# Editing a helical minibinder against an AL1 domain protein

The starting design is a 68-residue minibinder that rests two helices against its target, a Geminivirus AL1 replication-associated protein catalytic domain-containing protein from Hirsutella.

Starting design: MRRRRLTRKQRRMIRFFERQIDEAVASPPGPRRRLKLELALPYLAETDPADSPEVRALRRRVERLLAA

Target: MGASIARKAGKGRRDFVLCADVVFVTYTRSRVYDKEEFHRSLTQSLTDSLARVKATSKVAVEIFGSRELHSDGTPHYHVVLRFSARIYWPRARQSLSVWIVVDGEKVVDTNSINIRKKRRSESVAEFLYSVQTYVAKGGDVFGGWIGGRAVLARDPVDGLARTEEYGALTLRGRQHSAK

Predicted starting complex, target first:
């Protein structure tokens, strides 16, 4: 009569500790085909994770990402995140989970989450440049470029520049810092 | 007076961007090459040491390439 312990893929990966202000995340098998819907769900989920703890309740996040399709049509998303302060998430895959509504219930979109940290030897500029040029290569992008020293001042969604879907890029903050 | 010397980390960063610009120039003209150049420019303008001769040279090179 004992219930079997349900085993989830990536059990060891759920112990990933994130202590950083920048990160590259891949959601490898998303159920969300529309990239703007994914962007909204991701934004809300990260806002909720930040708000859950008083230490991070005023931390803003910038998001830049892209959609790619597996050969079977399943989407996966590459996402670059910059937080306005260093965050500490001892269960980073849980904190980075995207929540969606399926049949009226709030569920996790995917547990298949790969996390790449900035190496200590890299500057933030090196990291952001490398991952954003990678993310943008296919052109199916969302969110805004995460510029050099630009940091969101207040709300995770309000400070982001928008990008054109087909790879034309507007650098956030440089065009509007003076007016 | 005395000019500040670049740290090892600053030199690494400058060499990194120099390499990225070189790779962009080696790429066929097009949106990806332009992306690599455009994205590099704000980092060169706002990265310590933004005002070094080496960084200024890279910035000017990127600006010339984008103007063409």

The binder gathers around target Tyr129, touching it with Phe16, Phe17 and Gln20 from helix 1 and Lys36, Leu39, Ala40 and Tyr43 from helix 2. On one side, binder Arg12 forms a salt bridge with target Glu126. On the other, binder Arg32 and Leu35 meet target Lys137 and Ala136.

Every structure and binding outcome here comes from computation, not experiment. Each trial edits the working design, the best so far, which is initially the starting design.

## Trial 1: Glu38Ser and Leu39His

Do these edits leave predicted binding increased, decreased or unchanged?

Result: Decreased, so neither is kept. In helix 2, binder Leu39 lies against target Tyr129, Thr133 and Trp145, whereas histidine retains only Trp145 in a shifted pose. Position 38 makes no lasting contact either way, which suggests that the polar histidine suits this largely aromatic patch poorly.

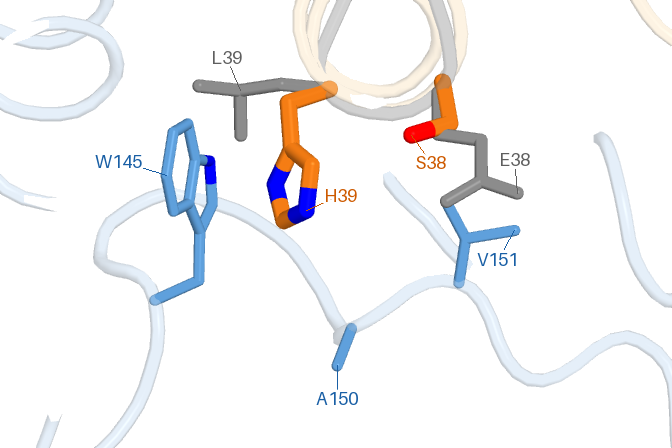
Leu39His and Glu38Ser near target Trp145 and Val151, with the old binder laid onto the new pose, old side chains gray, new ones orange and target residues blue. These views use one predicted model apiece and draw its polar contacts as dashes; some don't hold up in repeat predictions, and the text doesn't count them.

## Trial 2: Arg12Met and Leu35Met

Would these two methionines be a step backward?

Result: Yes, predicted binding worsens, and both are dropped. Binder Met12 only grazes target Glu126 and lacks the charge for a salt bridge, a plausible cost. The pose also shifts, with binder residue 35 moving from target Ala136 to Thr133.

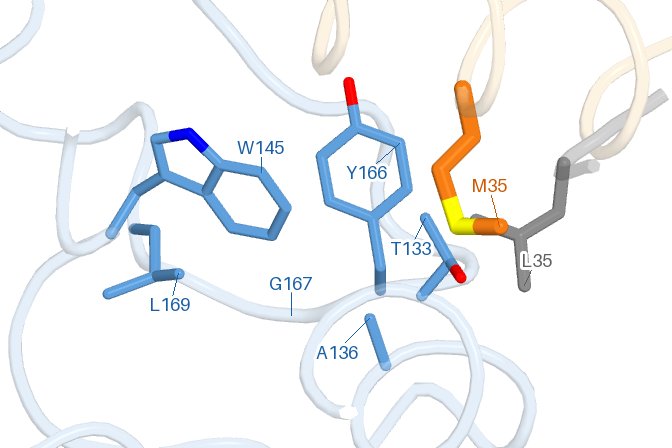
Leu35Met near target Thr133, Ala136 and Trp145.

## Trial 3: Gln20Asp and Leu35Ile

How does predicted affinity change with this pair?

Result: It falls sharply, and the working design stands. Binder Asp20 gains a hydrogen bond to target Tyr129, and Ile35 adds target Thr133. However, the pose shifts, separating binder Phe17 from target Ala125 and binder Ala40 from Tyr129. That lost packing may outweigh the gains.

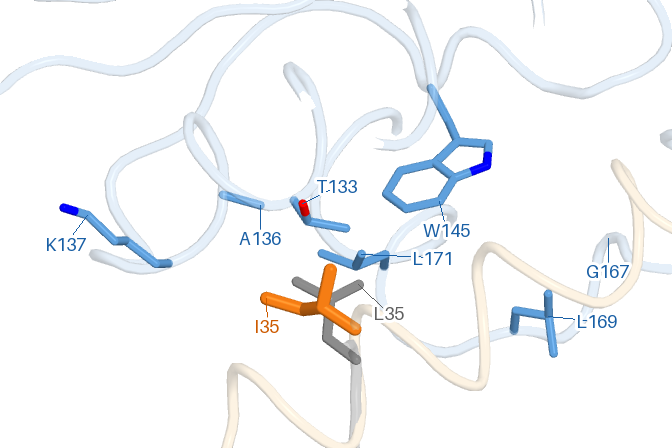
Leu35Ile near target Thr133, Ala136 and Lys137.

## Trial 4: Met13Tyr and Phe17Asp

Is this variant predicted to bind worse than the working design?

Result: Yes, far worse, and it is discarded. No reliable pose emerges, so its contacts are unknown. Binder Met13 normally touches target Glu126, while Phe17 covers target Ala125 and Tyr129. Replacing that ring with a negative charge near Glu126 is a likely problem, though Tyr13 may contribute.

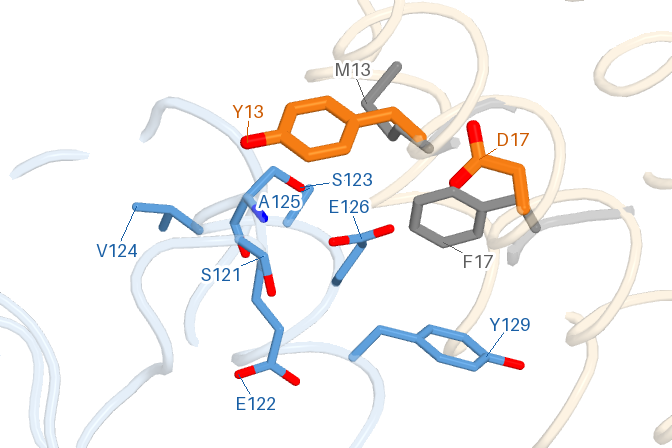
Met13Tyr and Phe17Asp laid onto the earlier pose, near target Ala125, Glu126 and Tyr129.

## Trial 5: Phe16Tyr and Phe17Lys

Is modelled binding increased, decreased or unchanged by these edits?

Result: Greatly decreased, so both phenylalanines stay. These neighbouring helix 1 rings share target Tyr129. Adding a hydroxyl to one and swapping the other for a charged chain probably disrupts a hydrophobic surface, but the variant cannot be placed with confidence.

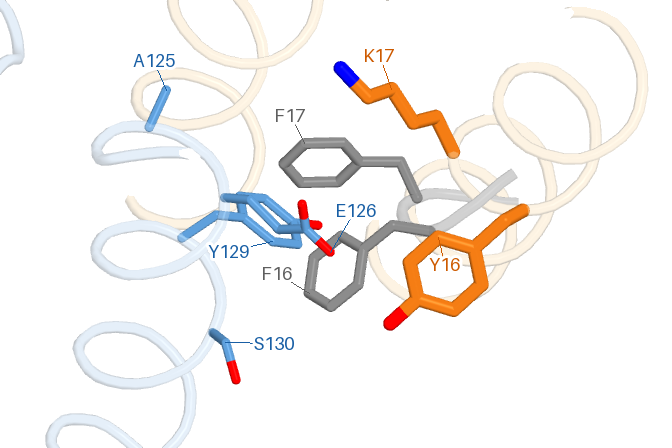
Phe16Tyr and Phe17Lys near target Ala125, Glu126 and Tyr129.

## Trial 6: Met13Ser and Arg32Trp

Would this pair set the binder back?

Result: No, the prediction is more like standing still, and neither edit is kept. Binder Ser13 hydrogen-bonds to target Glu126, and Trp32 reaches target Thr133 and Ala136 as well as Lys137. As the pose shifts, binder Leu39 loses Thr133 and Ala40 loses target Tyr129, so gains and losses may cancel.

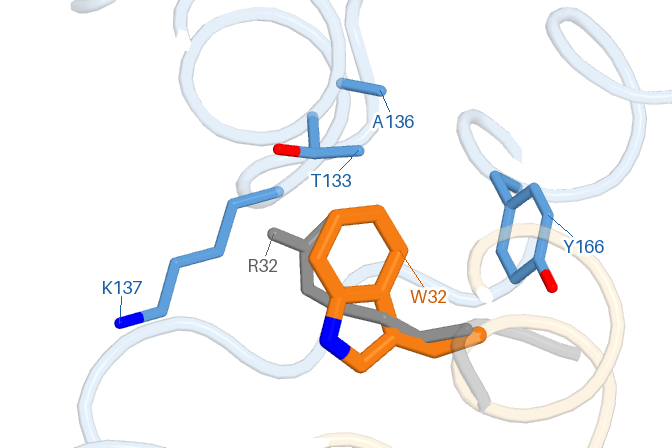
Arg32Trp near target Thr133, Ala136 and Lys137, with the old binder laid onto the new pose.

## Trial 7: Phe16Ile and Leu35Phe

What do these edits do to predicted affinity?

Result: It drops steeply, and both are rejected. The binder trades a flat ring for a branched chain beside target Glu126 and Tyr129, and gains bulk beside target Ala136. Both positions remain hydrophobic, so shape may matter, although there is no dependable pose to confirm this.

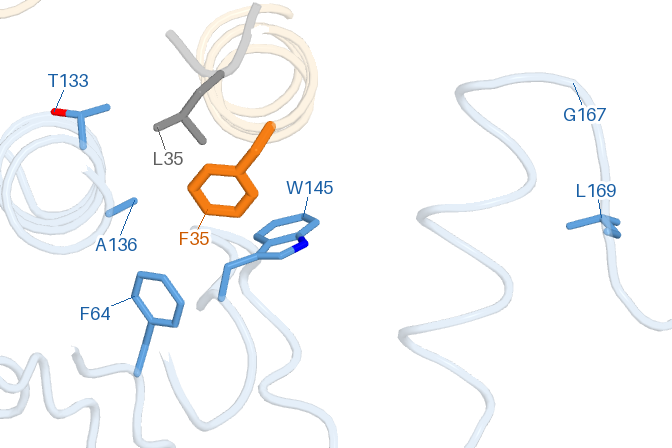
Leu35Phe near target Thr133, Ala136 and Trp145.

## Trial 8: Met13Leu and Leu39Ile

Is the binder expected to be worse than the working design after these edits?

Result: No, it is predicted to bind about the same, and neither is adopted. Binder Ile39 retains target Tyr129, Thr133 and Trp145. In the shifted pose, binder Leu13 picks up target Ala125 as Phe17 releases it, so overall packing seems preserved.

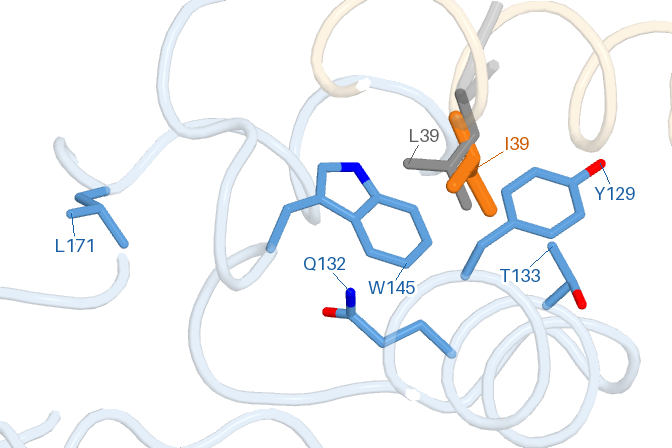
Leu39Ile near target Tyr129, Thr133 and Trp145.

## Trial 9: Arg12Lys, Phe16His and Tyr43Met

Does predicted binding increase, decrease or stay unchanged with this trio?

Result: It decreases greatly, and the working design stands. Binder Lys12 keeps its positive charge, but His16 is more polar than the ring it replaces, and Met43 lacks the hydroxyl available for hydrogen bonds to target Gln132 and the Ile146 backbone. With three edits and an uncertain pose, the cause stays open.

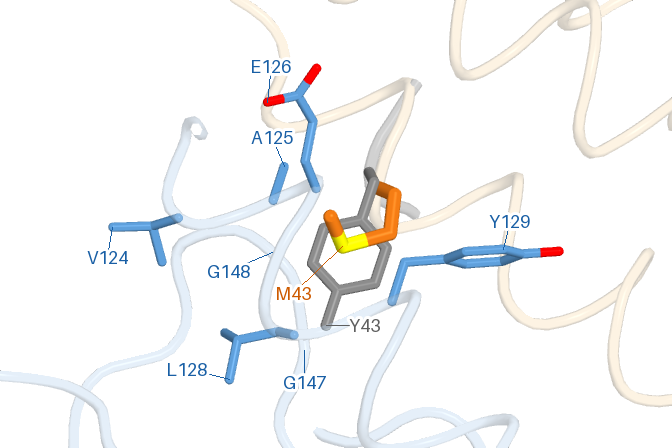
Tyr43Met laid onto the earlier pose, near target Ala125, Leu128 and Tyr129.

## Trial 10: Gln20Tyr and Lys36Tyr

Would these two tyrosines be a step backward?

Result: Yes, predicted binding worsens greatly, and neither is kept. Binder Gln20 rests against target Tyr129, and the Lys36 backbone hydrogen-bonds to it. Two more rings might crowd that spot, though the model finds no convincing placement to show it.

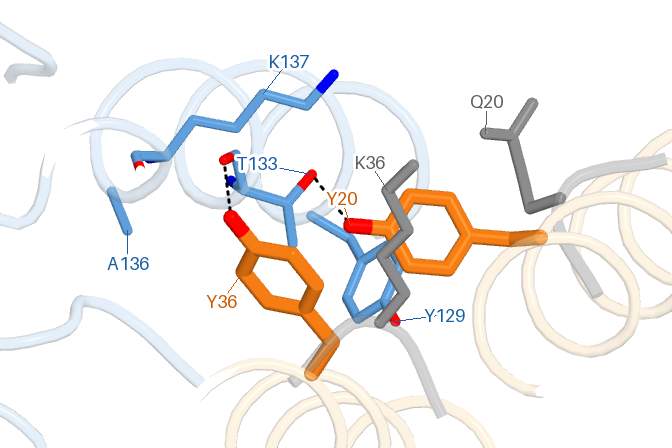
Lys36Tyr and Gln20Tyr near target Tyr129 and Thr133.

## Trial 11: Glu38Lys, Leu39Tyr and Pro42Lys

How does predicted affinity respond to these helix 2 edits?

Result: It falls, and all are dropped. In a shifted pose, binder Lys38 forms a salt bridge with target Glu164, Tyr39 adds target Gln132 to leucine's contacts, and Lys42 reaches target Trp145. These added contacts do not explain the decline.

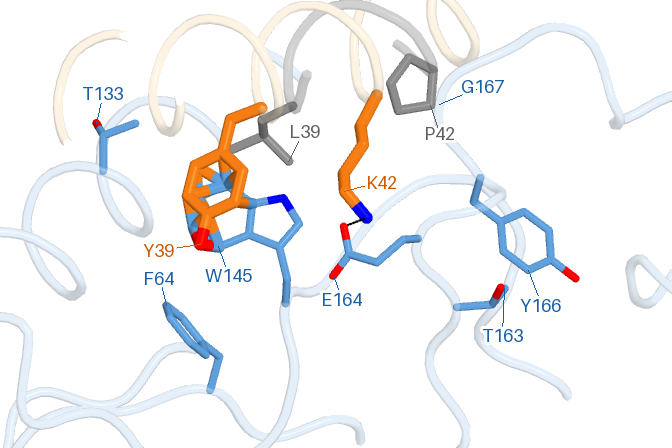
Leu39Tyr and Pro42Lys near target Thr133, Trp145 and Glu164.

## Trial 12: Phe16Met, Leu35Tyr and Ala40Gly

Does this variant bind worse than the working design in the model?

Result: Yes, predicted binding is far weaker, and the variant is set aside. Its pose is unreliable. The edits remove the binder's Phe16 ring and Ala40 methyl group, both partners of target Tyr129, and enlarge residue 35 beside target Ala136. Glycine may also loosen helix 2.

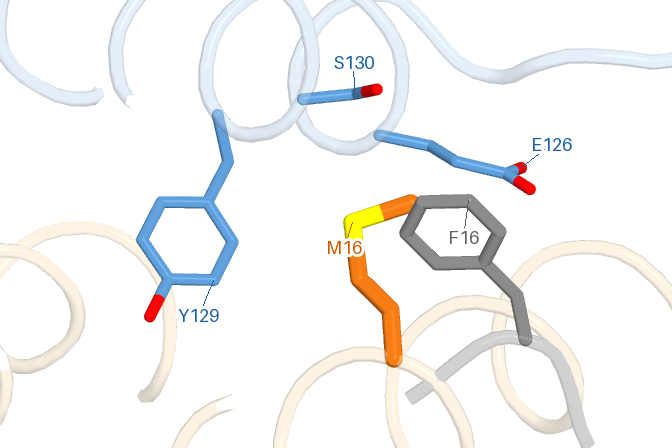
Phe16Met near target Glu126, Tyr129 and Ser130.

## Trial 13: Arg32Trp and Leu41Tyr

Is predicted binding increased, decreased or unchanged by this pair?

Result: Increased, and both edits enter the working design. The pose shifts, and binder Trp32 spreads across target Thr133, Ala136 and Lys137, where arginine meets only Lys137. Binder residue 41 goes from no stable contact to brushing target Asp155 and Val157. The broad indole ring plausibly suits this helix surface, but it brings no net gain alongside Met13Ser in trial 6, so the credit belongs to the pair.

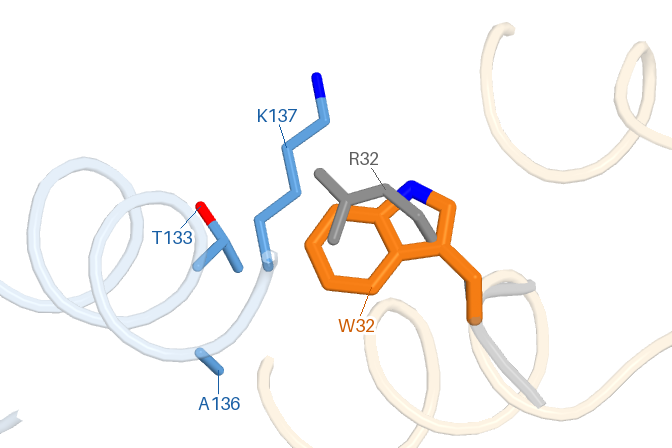
Arg32Trp near target Thr133, Ala136 and Lys137, with the old binder laid onto the new pose.

## Trial 14: Gln20Ala and Tyr43Leu

Would these smaller side chains be a step backward?

Result: No, a predicted step forward, and both are carried on. Binder Ala20 still touches target Tyr129, and Leu43 keeps target Ala125, Leu128, Tyr129 and Gly147. The hydrogen bonds from binder residues 43 and 36 disappear, while a shift brings binder Pro31 onto target Leu169 and Leu39 onto target Gln132. Compact nonpolar side chains may let the helices settle well enough to offset those lost bonds.

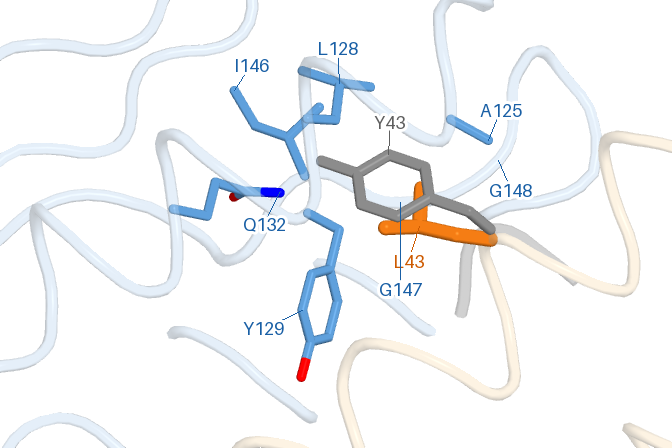
Tyr43Leu near target Ala125, Leu128, Tyr129 and Gly147.

## Trial 15: Phe16Ser and Pro28Asn

What happens to predicted affinity with these edits?

Result: It falls a long way, and neither is kept. Binder Ser16 hydrogen-bonds to target Glu126 but no longer reaches Tyr129, and binder Leu43 loses target Ala125. Loop residue 28 has no persistent contact before or after, making the missing ring the likelier cause.

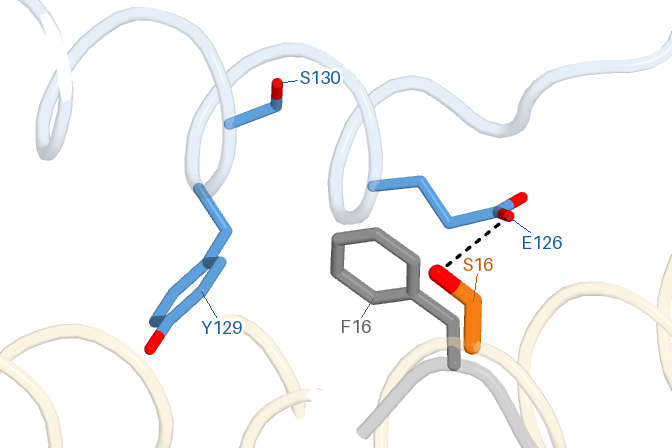
Phe16Ser near target Glu126, Tyr129 and Ser130.

## Trial 16: Lys9Arg and Leu39Ile

Is this variant a worse predicted binder than the working design?

Result: No, it is about the same, and the working design stands. Binder Arg9 keeps lysine's hydrogen bond to the target Arg120 backbone but loses target Ser123. Binder Ile39 retains leucine's contacts and adds target Thr133. As in trial 8, isoleucine appears tolerated here.

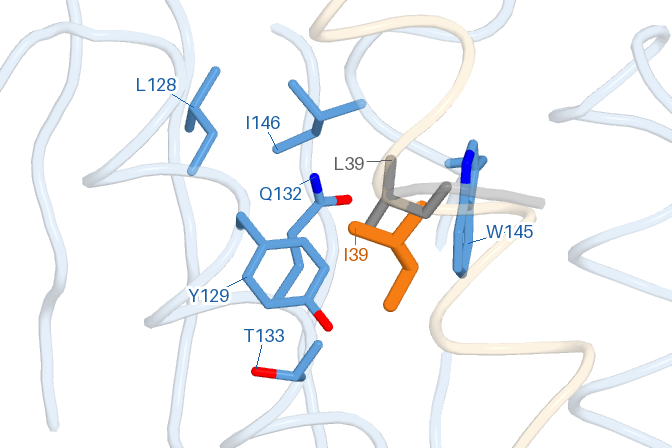
Leu39Ile near target Tyr129, Gln132, Thr133 and Trp145.

## Trial 17: Ala40Gly and Leu43Val

Do these smaller side chains leave modelled binding increased, decreased or unchanged?

Result: Greatly decreased, so both are rejected. Binder Gly40 scarcely reaches target Tyr129, and Val43 retains target Ala125 while losing Leu128, Tyr129 and Gly147. This much trimming probably leaves the interface underfilled, and both new residues generally favor helices less.

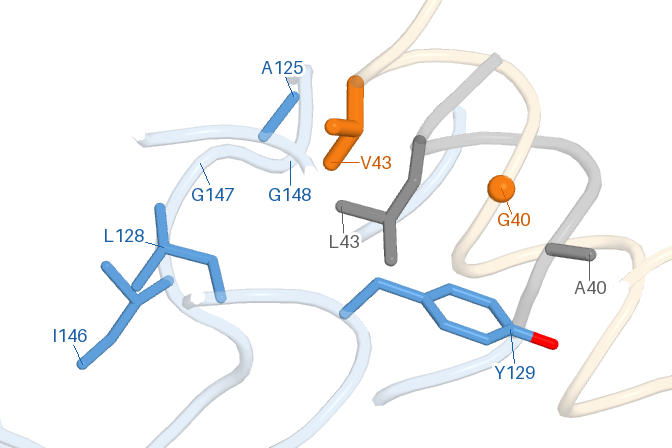
Leu43Val and Ala40Gly near target Ala125, Leu128 and Tyr129.

## Trial 18: Met1Val, Lys36Gln and Pro42Asn

Would this trio set the binder back?

Result: No, predicted binding improves, and all three are kept. Binder Asn42 settles against target Gly148, which proline only skims. Binder residue 1 makes no regular contact, and residue 36 stays marginal beside target Tyr129. Removing proline may relax helix 2, but no variant isolates that edit.

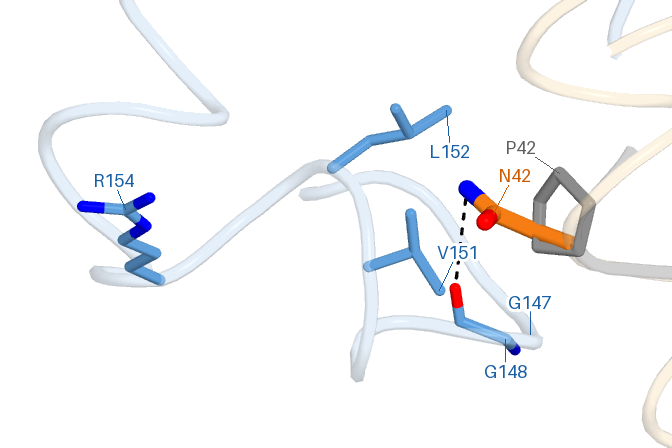
Pro42Asn near target Gly147, Gly148 and Val151.

## The final design

The overall best carries Met1Val, Gln20Ala, Arg32Trp, Lys36Gln, Leu41Tyr, Pro42Asn and Tyr43Leu. It is predicted to bind far better than the starting design, with a confidently modelled interface.

Final design: VRRRRLTRKQRRMIRFFERAIDEAVASPPGPWRRLQLELAYNLLAETDPADSPEVRALRRRVERLLAA

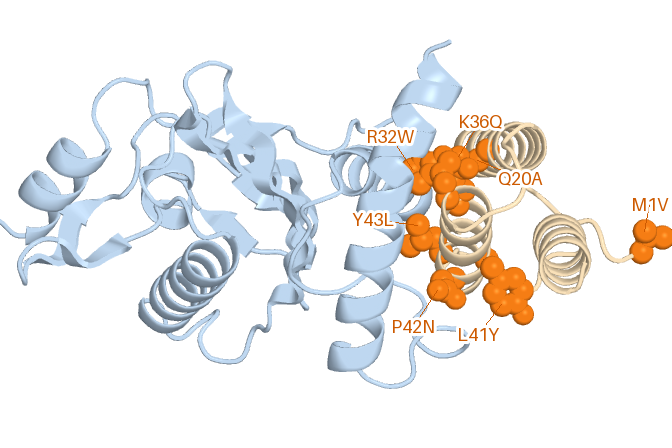
The final complex, with the target pale blue, the binder pale orange and side chains that differ from the start as orange spheres.

## What this target wants from a binder

The predictions favor nonpolar packing around target Tyr129: binder phenylalanines at 16 and 17, alanines at 20 and 40, leucine or isoleucine at 39, and leucine at 43. Fit here appears to matter more than added hydrogen bonds.

Around that core, the favored design lays Trp32 across target Thr133, Ala136 and Lys137, Tyr41 against target Val151, and Asn42 against target Gly148. Its unchanged Lys9 hydrogen-bonds to the target backbone at Arg120 and Glu122, and its Glu46 forms a salt bridge with target Arg82.

The predictions disfavor variants that replace binder Phe16 or Leu35, put a charge at 17, place histidine or tyrosine at 39, or shrink to glycine at 40 or valine at 43. Because every trial combines edits, these preferences are inferences, and the most often supported is to keep the Phe16 ring against target Tyr129.